The target is a DUF3247 family protein from Lysobacter.

Target sequence: MSRKIEHVHTDPAAIARIQERIEQLPGGAHVSLLMEDGEEIEGIVVVRPSAQLFFGPDGTEGTNARVRLSQPAMYQPESVANTDVWLDRIVLVRRLDPEPQPLPAPGH

The site spans several β-strands and their neighboring loops, and mixes exposed hydrophobic side chains with glycines and arginines. The binder is a helical minibinder of 84 residues.

Starting sequence: SKEEFLRVYREIARRPELMTPEQRETLRLFQEIGREDPEFVRRVLEFASEVYLSFLEEGGRDRREFQDYLLTHLRIHVLAYLRR

Co-folded model of the target and the binder:
């Protein structure tokens, strides 16, 4: 069953962090995601993710969310690559697109 | 389908009042480039039809959400073209 995944969460603090990530990832956002292992993943959010219930390896039912990023094919527009990311593994979401919002600029 | 995507694209393109200023500028530049290099527009729209299918496969239904997603891709392609 595709409903079994590596990590699920039942604690309210983890669920709240997942909801915060959902709010940071509207469809069309161009983002760089810093992952728990230090990897950065860049892409465009396809559709805003939603929190869902899954089963963890021990059979516990809990919450997680998956976001699909479309990789921009800047040299070859006829190709599309997608990367799926679990929201609980995201340490930081950074917007790369110019939103009409002030950017905090540390001393440049 | 490509035909469905092109209908949606034309519906988006004919309503600039529903776009942000950045989205309008992106589309303007995309169309200006297309007058000099129609092959660029054809290839990017072909890519965009795959983007539309991906959006639908992921459960996307909101026209405004697709517009934001599409115009972000177009912006990236336009900026890359202008830097070449």

At the start, binder helix 3 runs from target Pro77 to target Val46, Val47, Arg66 and Arg68. Helix 4 lies across target Gly27, Gly28, Ile44 and Ser70. Every statement here about binding rests on a prediction, with structures and outcomes alike computed rather than measured. Each mutation is made in the binder and judged against the parent sequence, meaning the best design up to that point.

## Mutant 1: F55P

F55P, in helix 3, is strongly disfavored by the calculation. In the parent sequence Phe55 rests against target Val46 and Val47, whereas the mutant cannot be placed reliably on the target. Proline removes the aromatic ring and lacks the backbone NH a helix needs, so it probably harms both the contact and the helix that presents it.

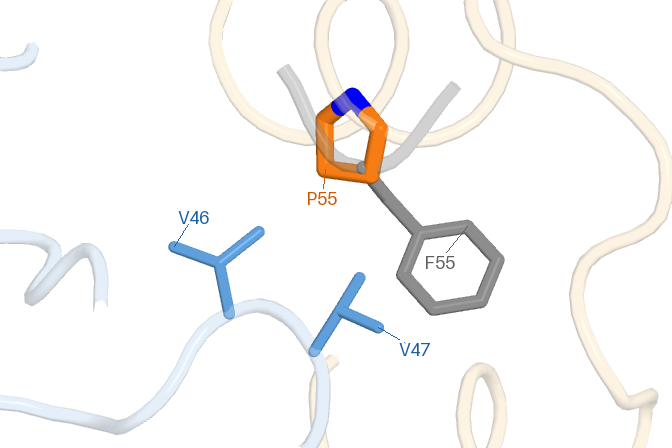
F55P laid onto the parent's pose, with the old side chain in gray, the new one in orange, and target Val46 and Val47 in blue. Throughout, dashed lines are the polar contacts of just the one model drawn; the text follows the consensus of the predictions, so the two can differ.

## Mutant 2: Y69V

With Y69V, in helix 4, the modelled interface improves greatly. Tyr69 contacts target Gly28, Ile44, Val45 and Val46 and hydrogen-bonds to target Ser70. Valine instead sits against target Gly27 and Gly28, and binder Glu57 gains a salt bridge to target Arg68. A compact side chain may let the helix settle against the glycine loop, outweighing the lost hydrogen bond. Y69V is carried forward.

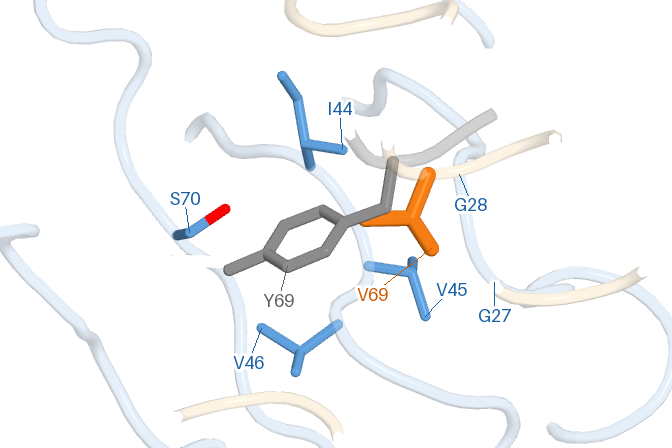
Y69V with target Gly27, Gly28, Ile44, Val45, Val46 and Ser70.

## Mutant 3: F40Y

The predicted effect of F40Y, in helix 3, is positive. Phe40 has no consistent partner, but Tyr40 meets target Met74. The binder shifts, bringing its Arg43 and Val44 onto that methionine and its Phe47 onto target Gln71, while its Glu58 leaves target Val46. Methionine pairs well with aromatic rings, and the new cluster plausibly explains the gain, though the added hydroxyl has no evident role. F40Y joins Y69V in the parent sequence.

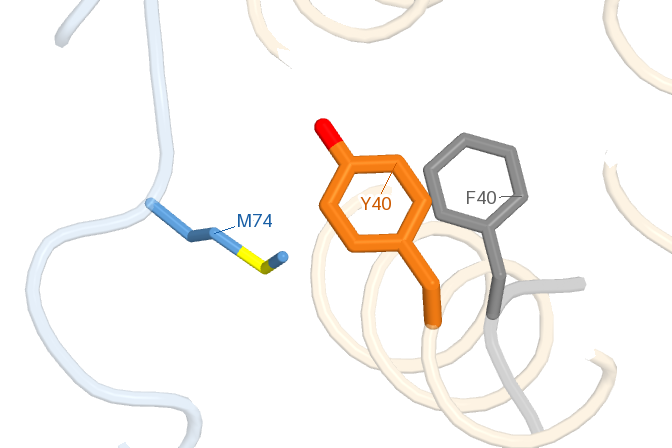
F40Y with target Met74.

## Mutant 4: E46D

E46D leaves the prediction essentially unchanged. Neither glutamate nor aspartate at this helix 3 position keeps a contact with the target, so shortening the side chain while preserving its charge appears to matter little. The parent sequence keeps Glu46.

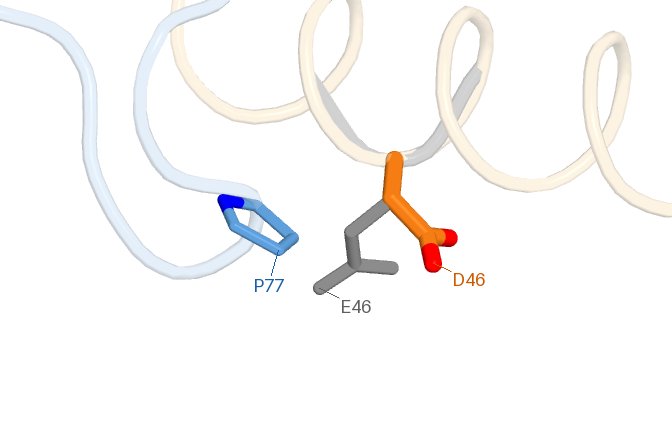
E46D with target Pro77.

## Mutant 5: V69F

V69F makes the modelled interface deteriorate sharply. In the parent sequence, Val69 touches target Gly27, Gly28 and Val46. Phenylalanine leaves the glycines and lies against target Ile44, Val45, Val46 and Ser70, much as tyrosine does. The binder moves, and its Arg43 and Val44 lose target Met74. Both aromatic residues fare far worse than valine here, which points to ring bulk as the problem.

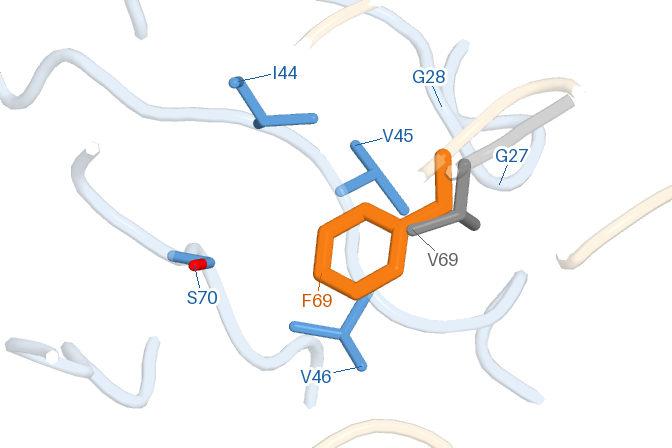
V69F with target Gly27, Gly28, Ile44, Val45, Val46 and Ser70.

## Mutant 6: T26L

The helix 2 mutant T26L is less likely to bind, by the model. Neither threonine nor leucine engages the target consistently, yet the pose changes and binder Tyr40, Arg43 and Val44 come away from target Met74. An indirect effect on the helical bundle is possible, but direct contacts at this position offer no explanation.

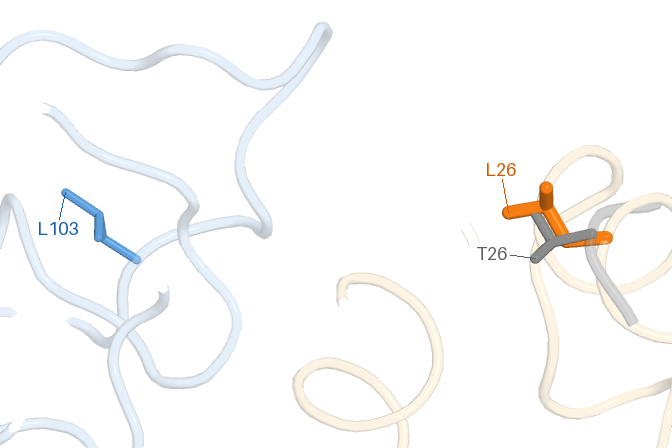
T26L with target Leu103.

## Mutant 7: E65T

E65T, in helix 4, has a strongly negative predicted effect. Glu65 lies along target Gly27 and Val47 and hydrogen-bonds to the backbone of target Arg48. Threonine retains only the glycine contact and is probably too short to reach that backbone. As the binder shifts, its cluster around target Met74 also separates from the methionine.

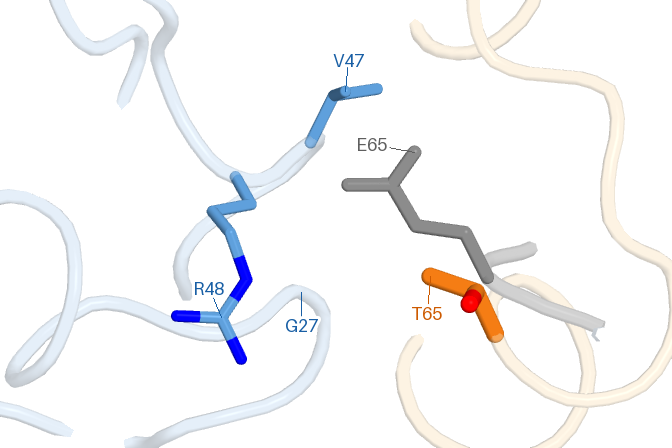
E65T with target Gly27, Val47 and Arg48.

## Mutant 8: E65Y

The calculation heavily disfavors E65Y. Tyrosine gives up the glutamate's contacts with target Gly27, Val47 and Arg48 and meets target Leu103 instead, in an altered pose that loses the cluster on target Met74. Since a small polar residue and a large aromatic one both do poorly, the position seems to need glutamate's combination of reach and hydrogen-bond acceptance.

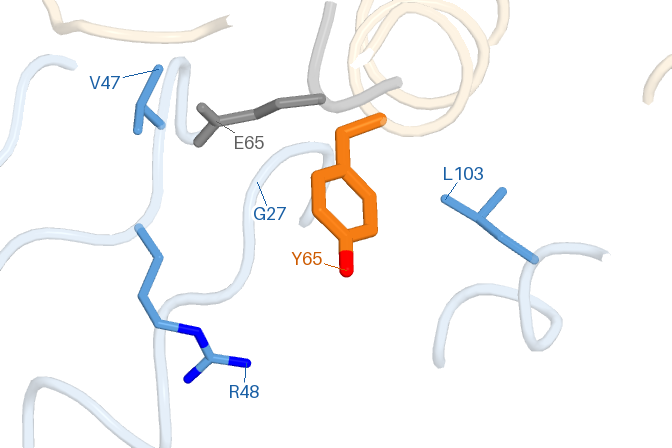
E65Y with target Gly27, Val47, Arg48 and Leu103.

## Mutant 9: D68H

With D68H, in helix 4, the modelled interface deteriorates. Aspartate and histidine both only graze target Gly27 and Gly28, so local contacts do not account for the difference. The binder repositions, and its Ala80 reaches target Met74 while its Tyr40, Arg43 and Val44 let go, apparently a poor exchange.

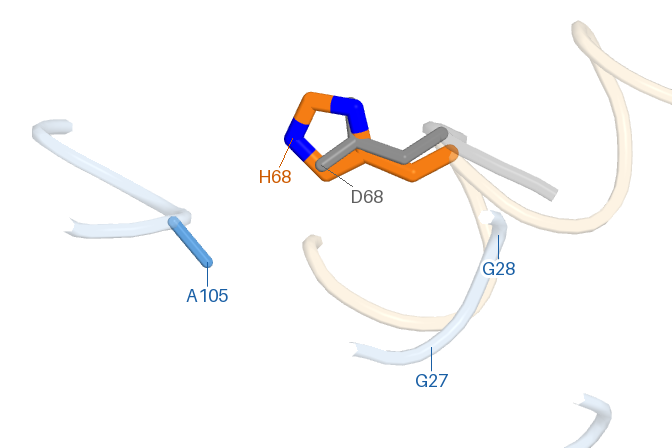
D68H with target Gly27, Gly28 and Ala105.

## Mutant 10: H73E

For H73E, in helix 4, the predicted effect is negative. His73 contacts target Ile44 and Pro72 and hydrogen-bonds to target Ser70 and the Pro72 backbone. Glutamate keeps the isoleucine and serine but loses the proline, and binder Tyr40 and Val44 slide from target Met74 to Pro77. Unlike histidine, a carboxylate cannot donate a hydrogen bond to proline's carbonyl, which may explain the loss.

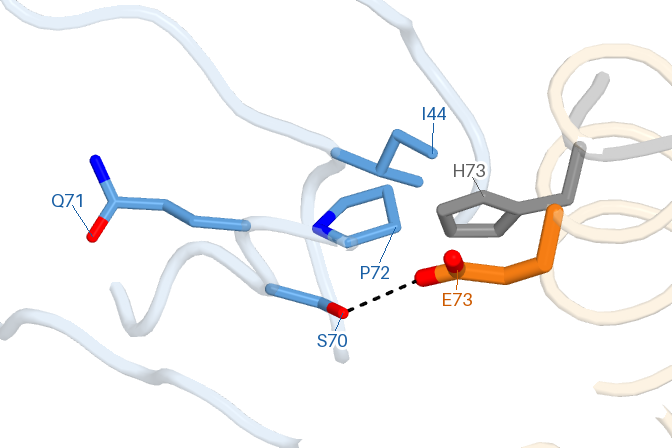
H73E with target Ile44, Ser70, Gln71 and Pro72.

## Mutant 11: H73W

H73W is disfavored by the calculation. Tryptophan spreads over target Ile44, Ser70, Gln71 and Pro72 without reproducing histidine's hydrogen bonds, and binder Phe47 and His77 lose target Ala73. Together with H73E, this suggests that well-placed polar atoms matter more here than a larger contact surface.

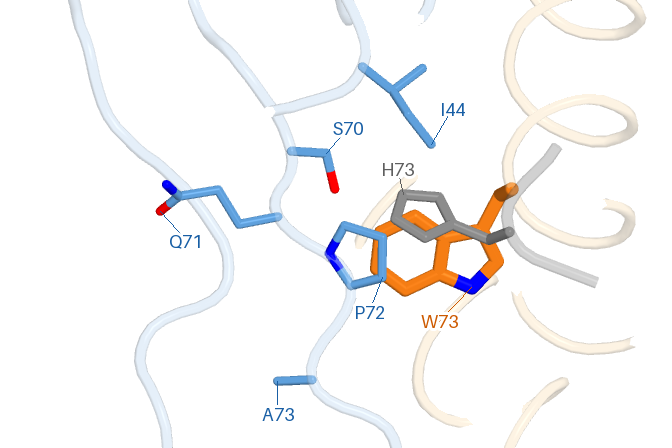
H73W with target Ile44, Ser70, Gln71, Pro72 and Ala73.

## Mutant 12: F55I

By the model, F55I makes the design much less likely to bind. Phe55 covers target Val46 and Val47, while isoleucine reaches only Val46. The pose changes, taking binder Arg43 and Val44 off target Met74. Hydrophobicity alone seems insufficient: isoleucine, like proline, lacks the broad ring that spans the neighboring valines.

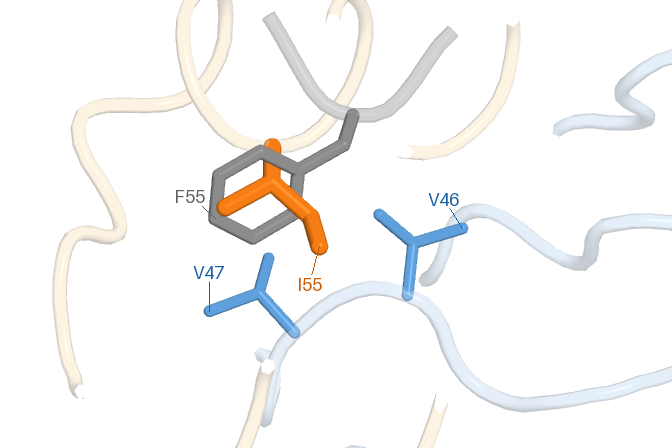
F55I with target Val46 and Val47.

## Mutant 13: V69E

V69E has a large negative predicted effect. Valine fits against target Gly27, Gly28 and Val46, but with glutamate no dependable arrangement of the complex emerges. The likely cost is burying a charge where nothing compensates for it. Taken with the aromatic variants, this argues for a side chain that is both small and nonpolar.

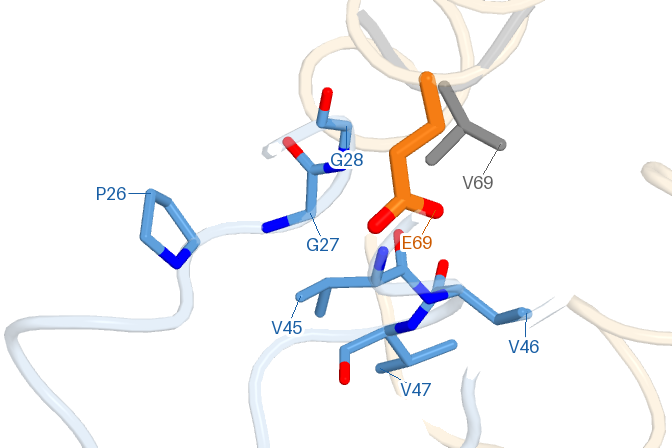
V69E laid onto the parent's pose, with target Pro26, Gly27, Gly28, Val45, Val46 and Val47.

## Mutant 14: R75T

The calculation is about neutral toward R75T, in helix 4. Arg75 only brushes Gln101 and Leu103 in the target's C-terminal tail, and threonine has no lasting target contact. Those glancing interactions appear dispensable. The parent sequence retains Arg75.

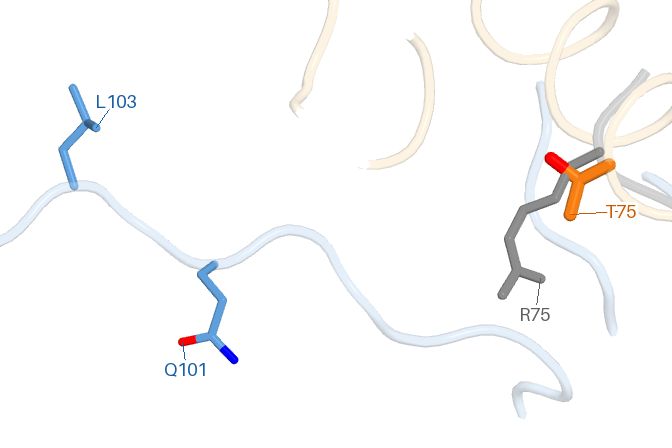
R75T with target Gln101 and Leu103.

## Mutant 15: R75L

The modelled interface deteriorates with R75L. Leucine trades arginine's marginal contacts for target Pro98, and binder Leu82 gains target Pro104. Meanwhile binder His73 loses target Pro72, including the backbone hydrogen bond, and binder His77 loses its bond to the backbone of target Met74. Because threonine is tolerated, these losses are a likelier cause than the removal of arginine itself.

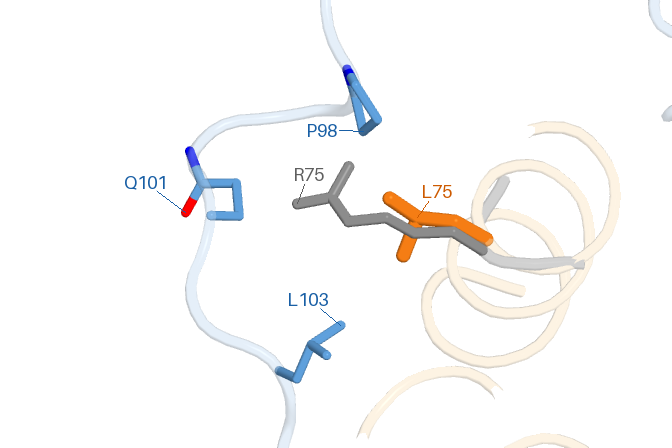
R75L with target Pro98, Gln101 and Leu103.

## Mutant 16: I76F

I76F, in helix 4, lowers the modelled likelihood of binding. Ile76 nestles among target His30, Ile44 and Pro72. Phenylalanine keeps His30 and Ile44 but swaps Pro72 for target Met74, which binder Tyr40, Arg43 and Val44 no longer touch. The larger ring may compete with helix 3 for the methionine.

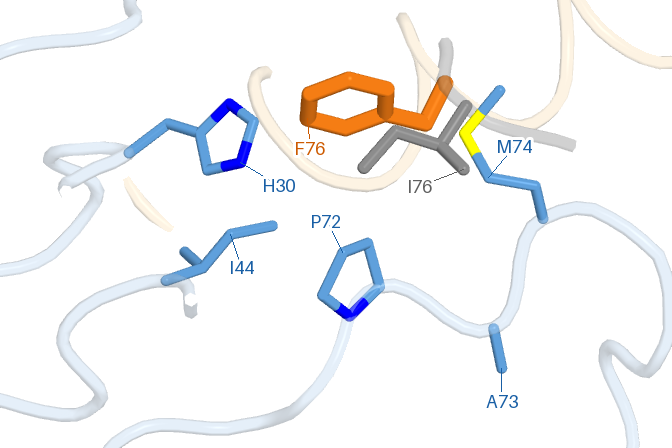
I76F with target His30, Ile44, Pro72, Ala73 and Met74.

## Mutant 17: L82F

L82F, near the end of helix 4, has no appreciable predicted effect. Leu82 skims target Pro104 and Pro106, and phenylalanine finds no regular partner. Binder Ser54 loses its hydrogen bond to target Arg68 at no evident cost. The mutation is not carried forward.

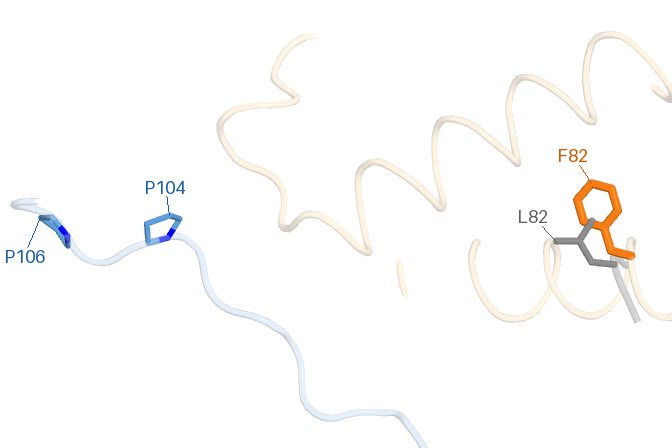
L82F with target Pro104 and Pro106.

## The resulting design and what the target wants

The best design overall carries Y69V and F40Y. The calculation strongly favors it over the starting sequence, and its interface is predicted with confidence.

Final sequence: SKEEFLRVYREIARRPELMTPEQRETLRLFQEIGREDPEYVRRVLEFASEVYLSFLEEGGRDRREFQDVLLTHLRIHVLAYLRR

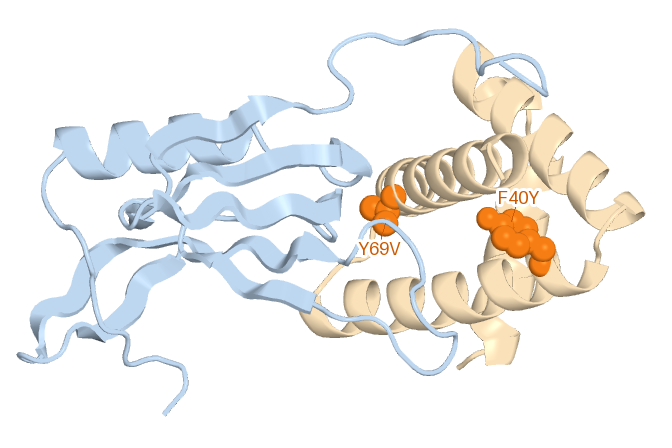
The whole final complex, with the target in pale blue, the binder in pale orange, and the side chains from F40Y and Y69V as orange spheres.

The predictions favor an interface carried by binder helices 3 and 4. On helix 4, they favor a small nonpolar residue, Val69, against target Gly27, Gly28 and Val46, and an aliphatic Ile76 beside target His30 and Ile44. They also favor side chains that hydrogen-bond to the target's backbone: binder Glu65 to target Arg48, and binder His73 to target Pro72.

On helix 3, the preference is for aromatic rings, with Phe55 across target Val46 and Val47, and Tyr40 joining Arg43 and Val44 around target Met74. Many disfavored mutants lose some or all of that cluster, although H73W and R75L show that keeping it is not enough. Binder Glu57 and Glu58 pair with the target's arginines, and binder Phe47 and His77 contact the loop around target Ala73, but these positions are not tested by mutation.

Binder positions 46, 75 and 82 each tolerate a substitution, while leucine at 26 or 75 and histidine at 68 are disfavored despite how little the original residues touch the target. Within the binder's main contact surface, the predictions argue against proline or isoleucine at 55, threonine or tyrosine at 65, an aromatic ring or a negative charge at 69, glutamate or tryptophan at 73, and a bulky ring at 76.